Side-chain changes in a minibinder against a Rhizobium DUF2293 protein

The binder covers a largely helical surface of the DUF2293 domain-containing protein from Rhizobium, where aromatic and methionine side chains lie among polar and charged neighbours.

Target sequence: MPKYTVDKVSDHIRKHHPRCPEFAVNFFAAEVAKKKWRGASIGKAVGITMQNYLRHNMTRYEGLLLAGVSREDARRLVKPKIDRMIRSWR

Starting minibinder, 74 residues: MITKEQLIEIVRDVVKDDPDLADKAEEYIRENKGSIEDAIDNVHLYLGFVGKLLGDVESAAEKAEAIFERLEKQ

Initially, the binder's third helix makes most of the contact, lying against target Phe23, Ala24, Phe27, Phe28, Tyr53, Met58, Met85 and Trp89, while its second helix also reaches Phe23. All structures and shifts in binding described here come from computation, not experiment. Each mutant is built from, and compared with, the best design so far, called the current lead.

1. The first mutant has isoleucine in place of Phe49, a third-helix residue that touches target Phe23, Ala24, Phe27, Phe28 and Tyr53 and makes a backbone hydrogen bond to Tyr53. It scores about level with the starting design, which remains the current lead. Isoleucine keeps only the packing with Phe23, Phe27 and Tyr53, suggesting that the other contacts add little.

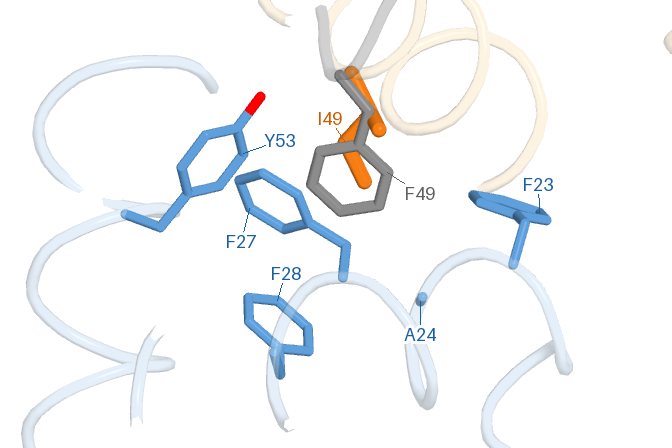
Isoleucine (orange) in place of Phe49 (gray), with target Phe23, Ala24, Phe27, Phe28 and Tyr53 (blue). Here and below, any dashes link polar atoms that lie close in one sampled model; the discussion ignores those that don't recur across predictions.

2. Methionine in place of Asp41 accompanies phenylalanine in place of Tyr46; the old residues, both in the third helix, rest on target Met85 and Phe23, respectively. The mutant is predicted to bind far worse. No reliable complex emerges, so the cost cannot be divided between the lost carboxylate and the lost hydroxyl.

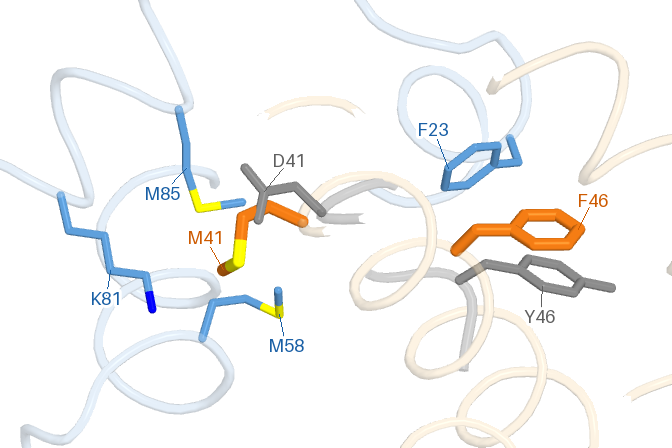
Methionine in place of Asp41 and phenylalanine in place of Tyr46, with target Phe23 and Met85.

3. This mutant carries lysine in place of Gln6, a first-helix residue without lasting target contact, and valine in place of Gly48, which grazes target Tyr53 from the third helix. It outperforms the current lead in silico, and both changes are kept. Val48 meets target Met58, binder Tyr28 and Asn42 reach target Pro21, and Asn42 hydrogen-bonds to target Trp89, although binder Phe49 loses its packing with Ala24, Phe28 and Tyr53. Valine plausibly fills space that glycine leaves empty, but neither change is tested alone.

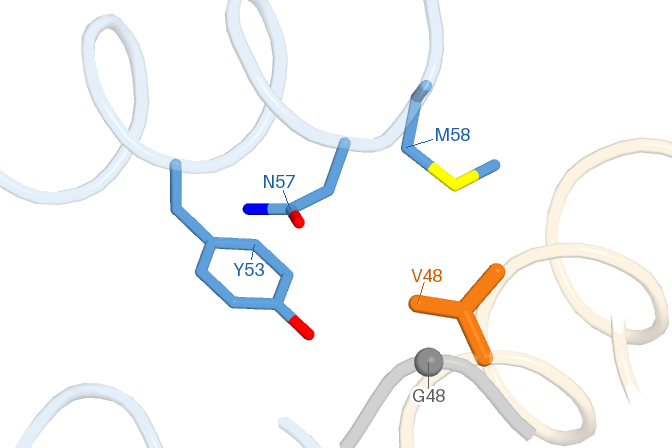
Valine in place of Gly48, with target Tyr53, Asn57 and Met58.

4. Tyrosine in place of His44, which lies against target Met58, is paired with leucine in place of Tyr46, which lies against target Phe23. The pair scores below the current lead. Both new side chains keep those partners, and binder Asp41 gains a salt bridge to target Lys81, so the contacts do not explain the decline.

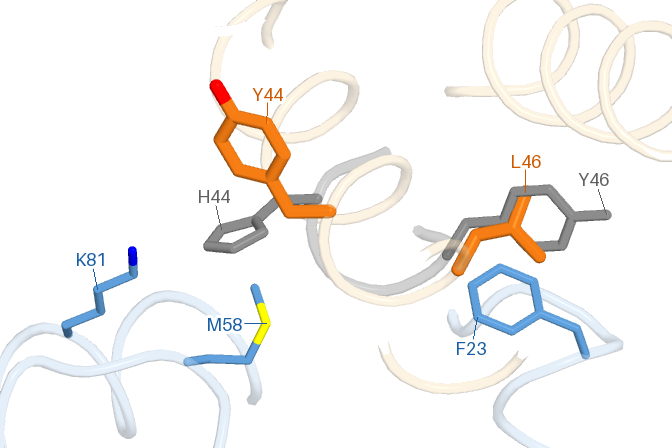
Tyrosine in place of His44 and leucine in place of Tyr46, with target Phe23, Met58 and Lys81.

5. Alanine in place of Val48 comes with tyrosine in place of Phe49, where the valine touches target Met58 and the phenylalanine Phe23 and Phe27. Predicted binding is worse. Tyr49 retains both aromatic partners, but Ala48 only brushes target Tyr53 and Asn57. Binder Tyr28 leaves Pro21, and binder Lys52 loses its packing with Tyr53 and hydrogen bond to Asn57. The smaller side chain at position 48 may loosen the fit, though its effect is not isolated.

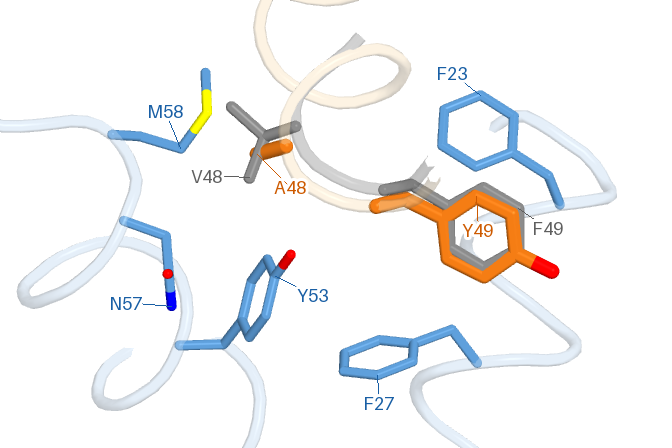
Alanine in place of Val48 and tyrosine in place of Phe49, with target Phe23, Phe27 and Met58.

6. Here the changes are glutamine in place of Asp41, which contacts target Met85, and glutamate in place of Lys52, which contacts target Tyr53 and hydrogen-bonds to Asn57. The mutant underperforms severely in silico. It cannot be placed on the target with confidence; either the charge removal or the charge reversal could be responsible.

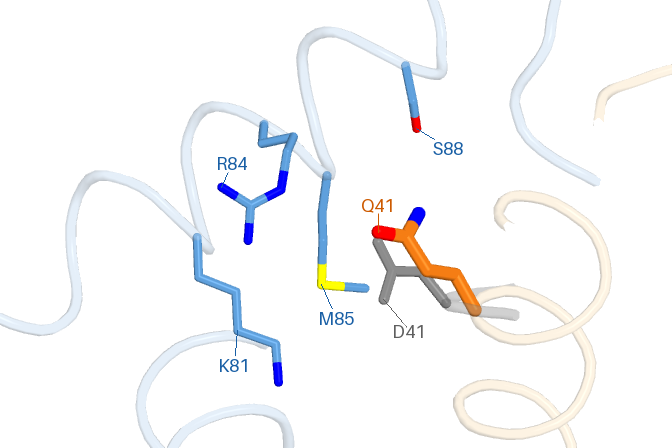
Glutamine in place of Asp41, with target Lys81, Arg84, Met85 and Ser88.

7. Tryptophan in place of His44 alters a side chain that leans on target Met58. This mutant scores far below the current lead. The indole still reaches Met58 and binder Asp41 pairs with target Lys81, but binder Lys52 loses its hydrogen bond to Asn57. Together with mutant 4, this suggests that rings larger than histidine fit poorly here.

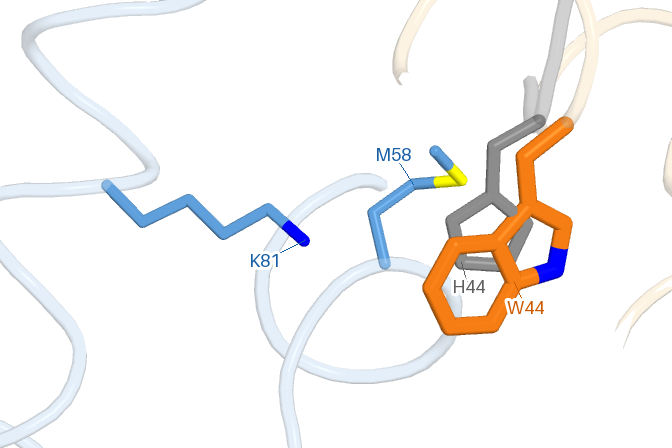
Tryptophan in place of His44, with target Met58 and Lys81.

8. The sole change is glutamine in place of Lys52, the third-helix residue that lies along target Tyr53 and hydrogen-bonds to Asn57. The mutant is predicted to bind far better and becomes the current lead. Gln52 keeps the Tyr53 packing and hydrogen-bonds to both residues. Its neutral amide can donate and accept hydrogen bonds, which probably suits this polar pair better than a charged amine that only donates.

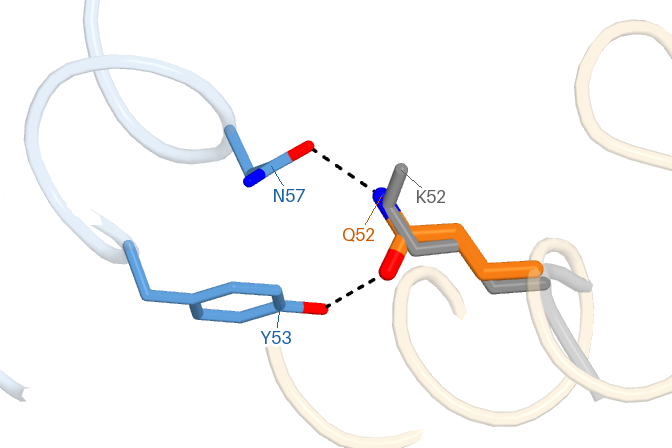
Glutamine in place of Lys52, with target Tyr53 and Asn57.

9. Phenylalanine in place of Leu45 is combined with glutamate in place of Phe49. The leucine sits among target Phe23, Tyr53, Met58 and Trp89, while Phe49 meets Phe23 and Phe27. The combination scores far below the current lead. No dependable binding mode is found; crowding at position 45 and a charge against aromatic rings at position 49 are both plausible causes.

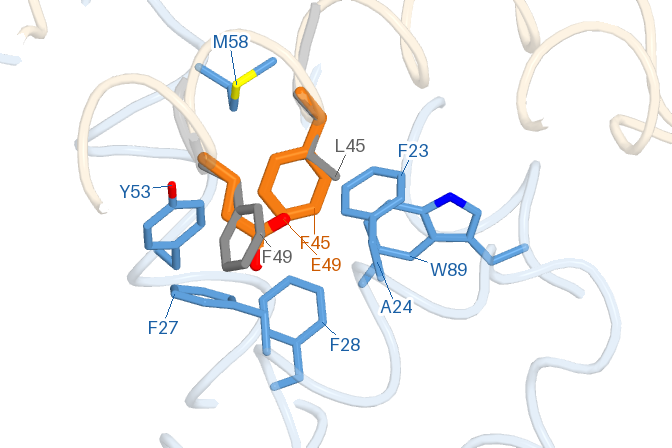
Phenylalanine in place of Leu45 and glutamate in place of Phe49, with target Phe23, Phe27, Tyr53 and Trp89.

10. This mutant has phenylalanine in place of Tyr28, which touches target Pro21 and Phe23 from the second helix, and lysine in place of Leu45, within the cluster of target Phe23, Tyr53, Met58 and Trp89. It is predicted to bind much worse. The binder shifts to another position, with neither new residue in sustained contact, perhaps because burying lysine's charge in the original site is too costly.

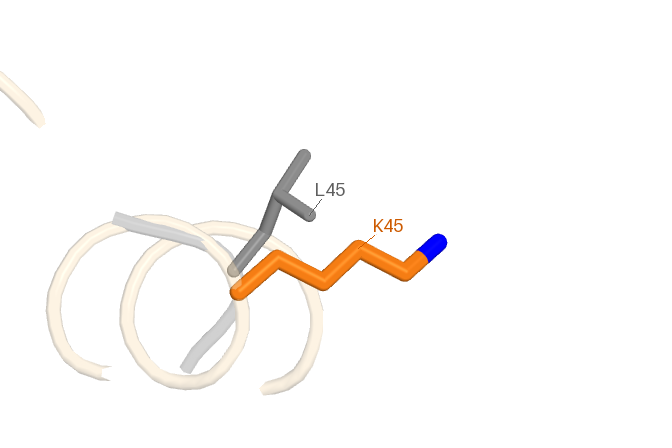
Lysine in place of Leu45 in overlaid models, with no target residues drawn.

11. Tyrosine in place of Gly34, a loop residue skimming target Arg19, joins threonine in place of Asp38, a third-helix residue skimming target Ser88. In silico, the mutant underperforms by a wide margin. Tyr34 now rests on Arg19 and Thr38 remains marginal, while contacts lapse between binder Tyr28 and target Pro21 and between binder Val48 and target Asn57. Losing a flexible glycine or adding a β-branched residue to the helix may disturb the binder's seating.

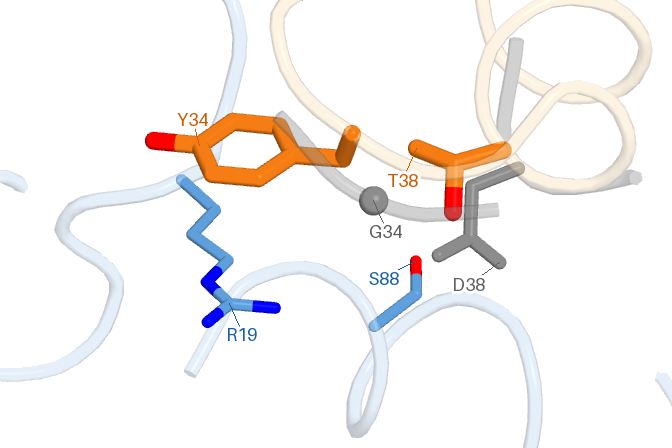
Tyrosine in place of Gly34 and threonine in place of Asp38, with target Arg19 and Ser88.

12. Tyrosine in place of Phe49, against target Phe23 and Phe27, now comes with valine in place of Ala64, a fourth-helix residue with no persistent target contact. The mutant scores above the current lead, and both changes carry forward. Tyr49 keeps the same partners, Val64 stays off the interface, and binder Asp41 gains the salt bridge to target Lys81. Both Tyr49 and that bridge also occur in lower-scoring mutants, so the source of the gain is uncertain.

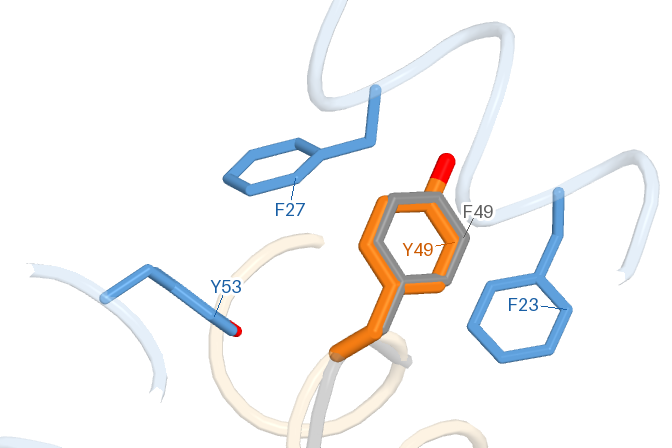
Tyrosine in place of Phe49, with target Phe23, Phe27 and Tyr53.

13. Glutamine in place of Lys33 modifies a loop residue in glancing contact with target Arg19. Predicted binding is essentially unchanged, and the current lead stands. Gln33 settles against Arg19, but this peripheral contact apparently contributes little.

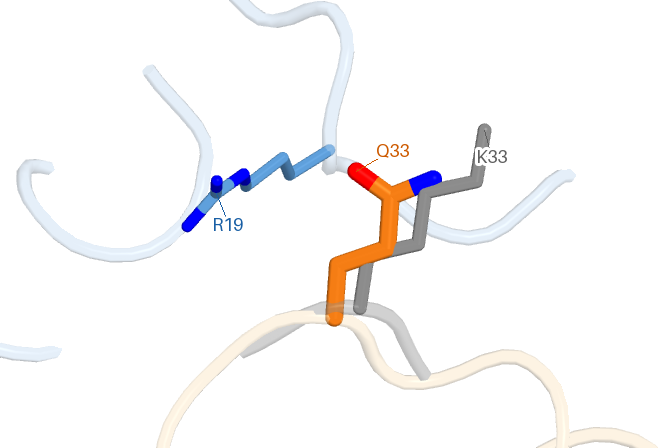
Glutamine in place of Lys33, with target Arg19.

14. The next mutant has tyrosine in place of Asn42, which touches target Pro21 and hydrogen-bonds to Trp89. It scores far below the current lead. Tyr42 keeps Pro21 and bonds to the backbone of target Arg19, but the Trp89 hydrogen bond and the salt bridge from binder Asp41 disappear. The compact amide seems to provide a geometry that the long phenol cannot.

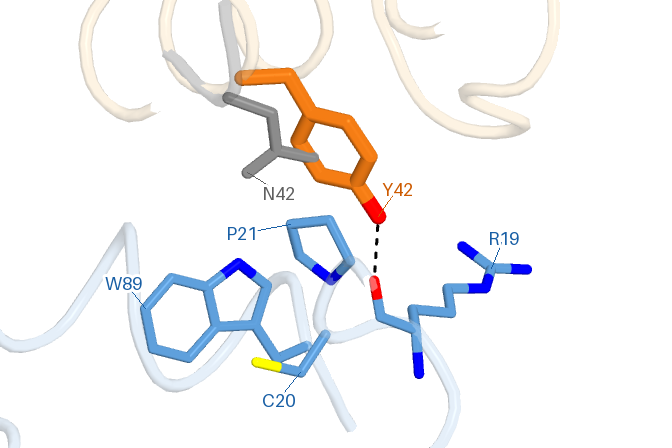
Tyrosine in place of Asn42, with target Arg19, Pro21 and Trp89.

15. Valine in place of Leu45, amid the target's hydrophobic cluster, is tested with arginine in place of Tyr46, beside target Phe23. The mutant is predicted to bind far worse. Its placement is unresolved, but valine may be too short for the cluster, and arginine may be a poor substitute for a ring.

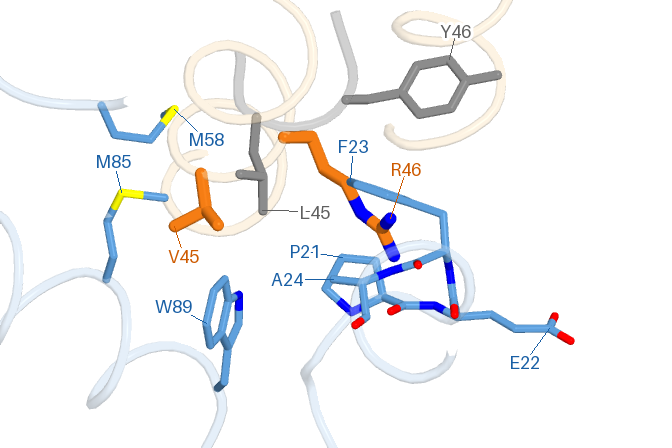
Valine in place of Leu45 and arginine in place of Tyr46 in overlaid models, with target Phe23, Met58 and Trp89.

16. Phenylalanine in place of Tyr28, which contacts target Pro21 and Phe23, accompanies tyrosine in place of Asn42, which contacts Pro21 and Trp89. This pairing greatly underperforms the current lead in silico. Binder Phe28 retains only Phe23; Tyr42 bonds to the Arg19 backbone and touches Pro21 and Trp89. As in mutant 14, the Trp89 hydrogen bond and the Lys81 salt bridge are lost, so Tyr42 alone could account for the decline.

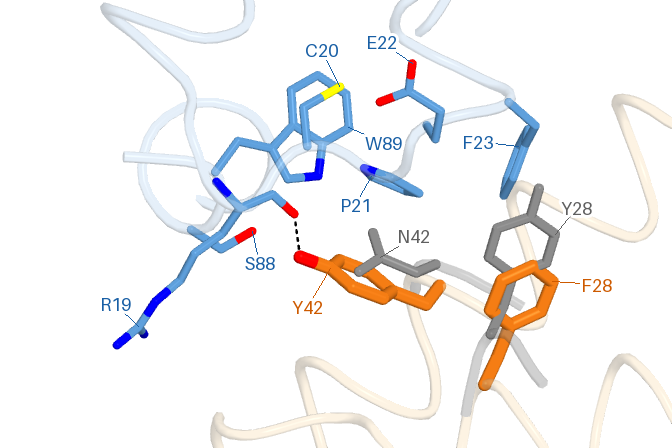
Phenylalanine in place of Tyr28 and tyrosine in place of Asn42, with target Arg19, Pro21, Phe23 and Trp89.

17. Threonine in place of Asp41 is paired with glycine in place of Gln52. The aspartate engages target Lys81 and Met85, and the glutamine hydrogen-bonds to Tyr53 and Asn57. The result scores far below the current lead. Thr41 keeps only Met85 and Gly52 makes no stable contact, so the loss of polar anchors at both positions is a likely cause.

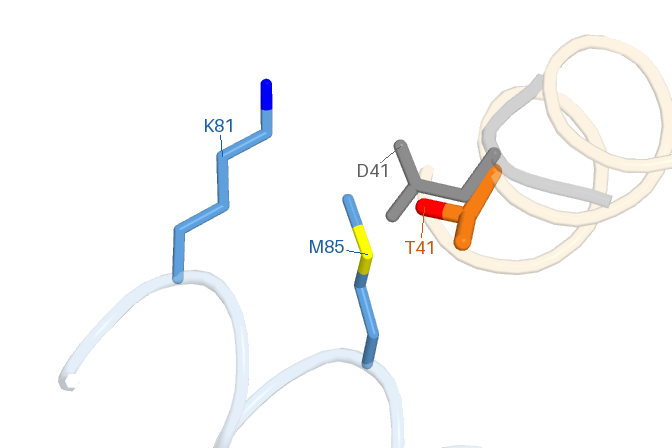
Threonine in place of Asp41, with target Lys81 and Met85.

18. Glutamate in place of Leu45 and leucine in place of Tyr46 alter neighbours that share target Phe23, with Leu45 also reaching Tyr53, Met58 and Trp89. Binding is predicted to be much worse. The binder docks differently, with Glu45 against target Arg60 and Leu46 disengaged, probably because the hydrophobic cluster accommodates a carboxylate poorly, although Leu46 may contribute.

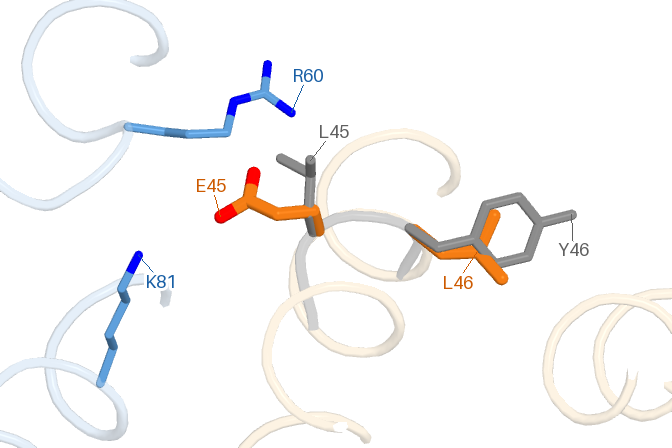
Glutamate in place of Leu45 and leucine in place of Tyr46 in overlaid models, with target Arg60 and Lys81.

19. Glutamine in place of Leu45 is a single change to the residue surrounded by target Phe23, Tyr53, Met58 and Trp89. The mutant underperforms heavily in silico. No trustworthy complex is obtained, and since glutamine is close to leucine in size, the site appears to require a nonpolar side chain.

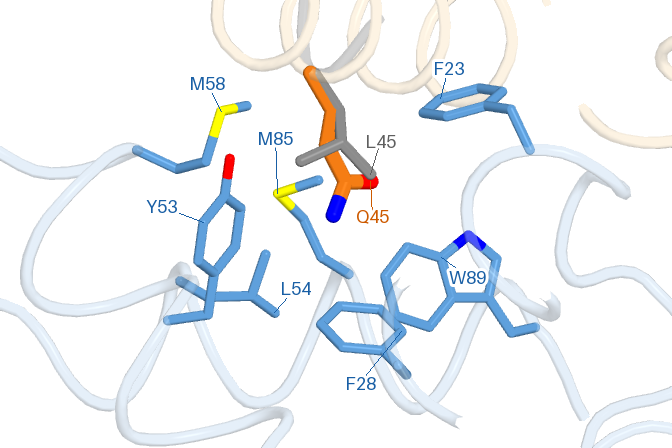
Glutamine in place of Leu45 in overlaid models, with target Phe23, Tyr53, Met58 and Trp89.

The best design overall is mutant 12, which has a confidently modelled interface and is predicted to bind far better than the start. It carries lysine in place of Gln6, valine in place of Gly48, tyrosine in place of Phe49, glutamine in place of Lys52 and valine in place of Ala64.

Final sequence: MITKEKLIEIVRDVVKDDPDLADKAEEYIRENKGSIEDAIDNVHLYLVYVGQLLGDVESAAEKVEAIFERLEKQ

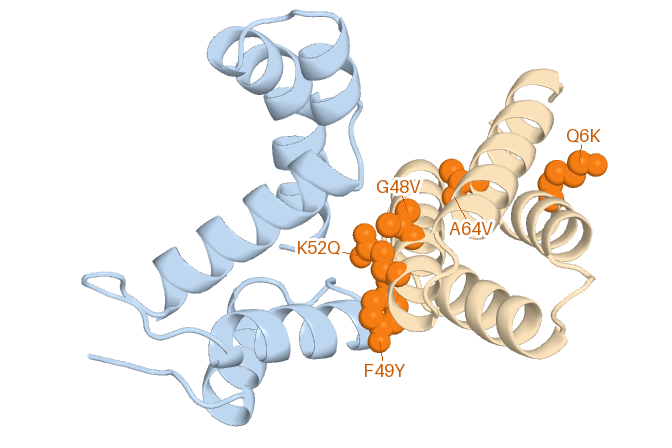
The final complex, with the target pale blue, the binder pale orange and side chains that differ from the start as orange spheres.

Against this target, the predictions favor a helix with a hydrophobic centre between polar anchors. At the centre, they favor leucine at binder position 45 among target Phe23, Tyr53, Met58 and Trp89, with histidine at 44 and valine at 48 against Met58. Binder Tyr28 and Tyr46 cover Phe23, although neither is varied alone. Position 49 is more tolerant, accepting phenylalanine, isoleucine or, in the final background, tyrosine against Phe23 and Phe27. The best-supported gain is glutamine at 52, hydrogen-bonded to target Tyr53 and Asn57; on the other side of the centre, binder Asn42 bonds to Trp89 and binder Asp41 pairs with Lys81. The predictions disfavor polar or charged residues at 45, larger rings at 44 and tyrosine at 42, and they show no benefit from designs that add contact with target Arg19.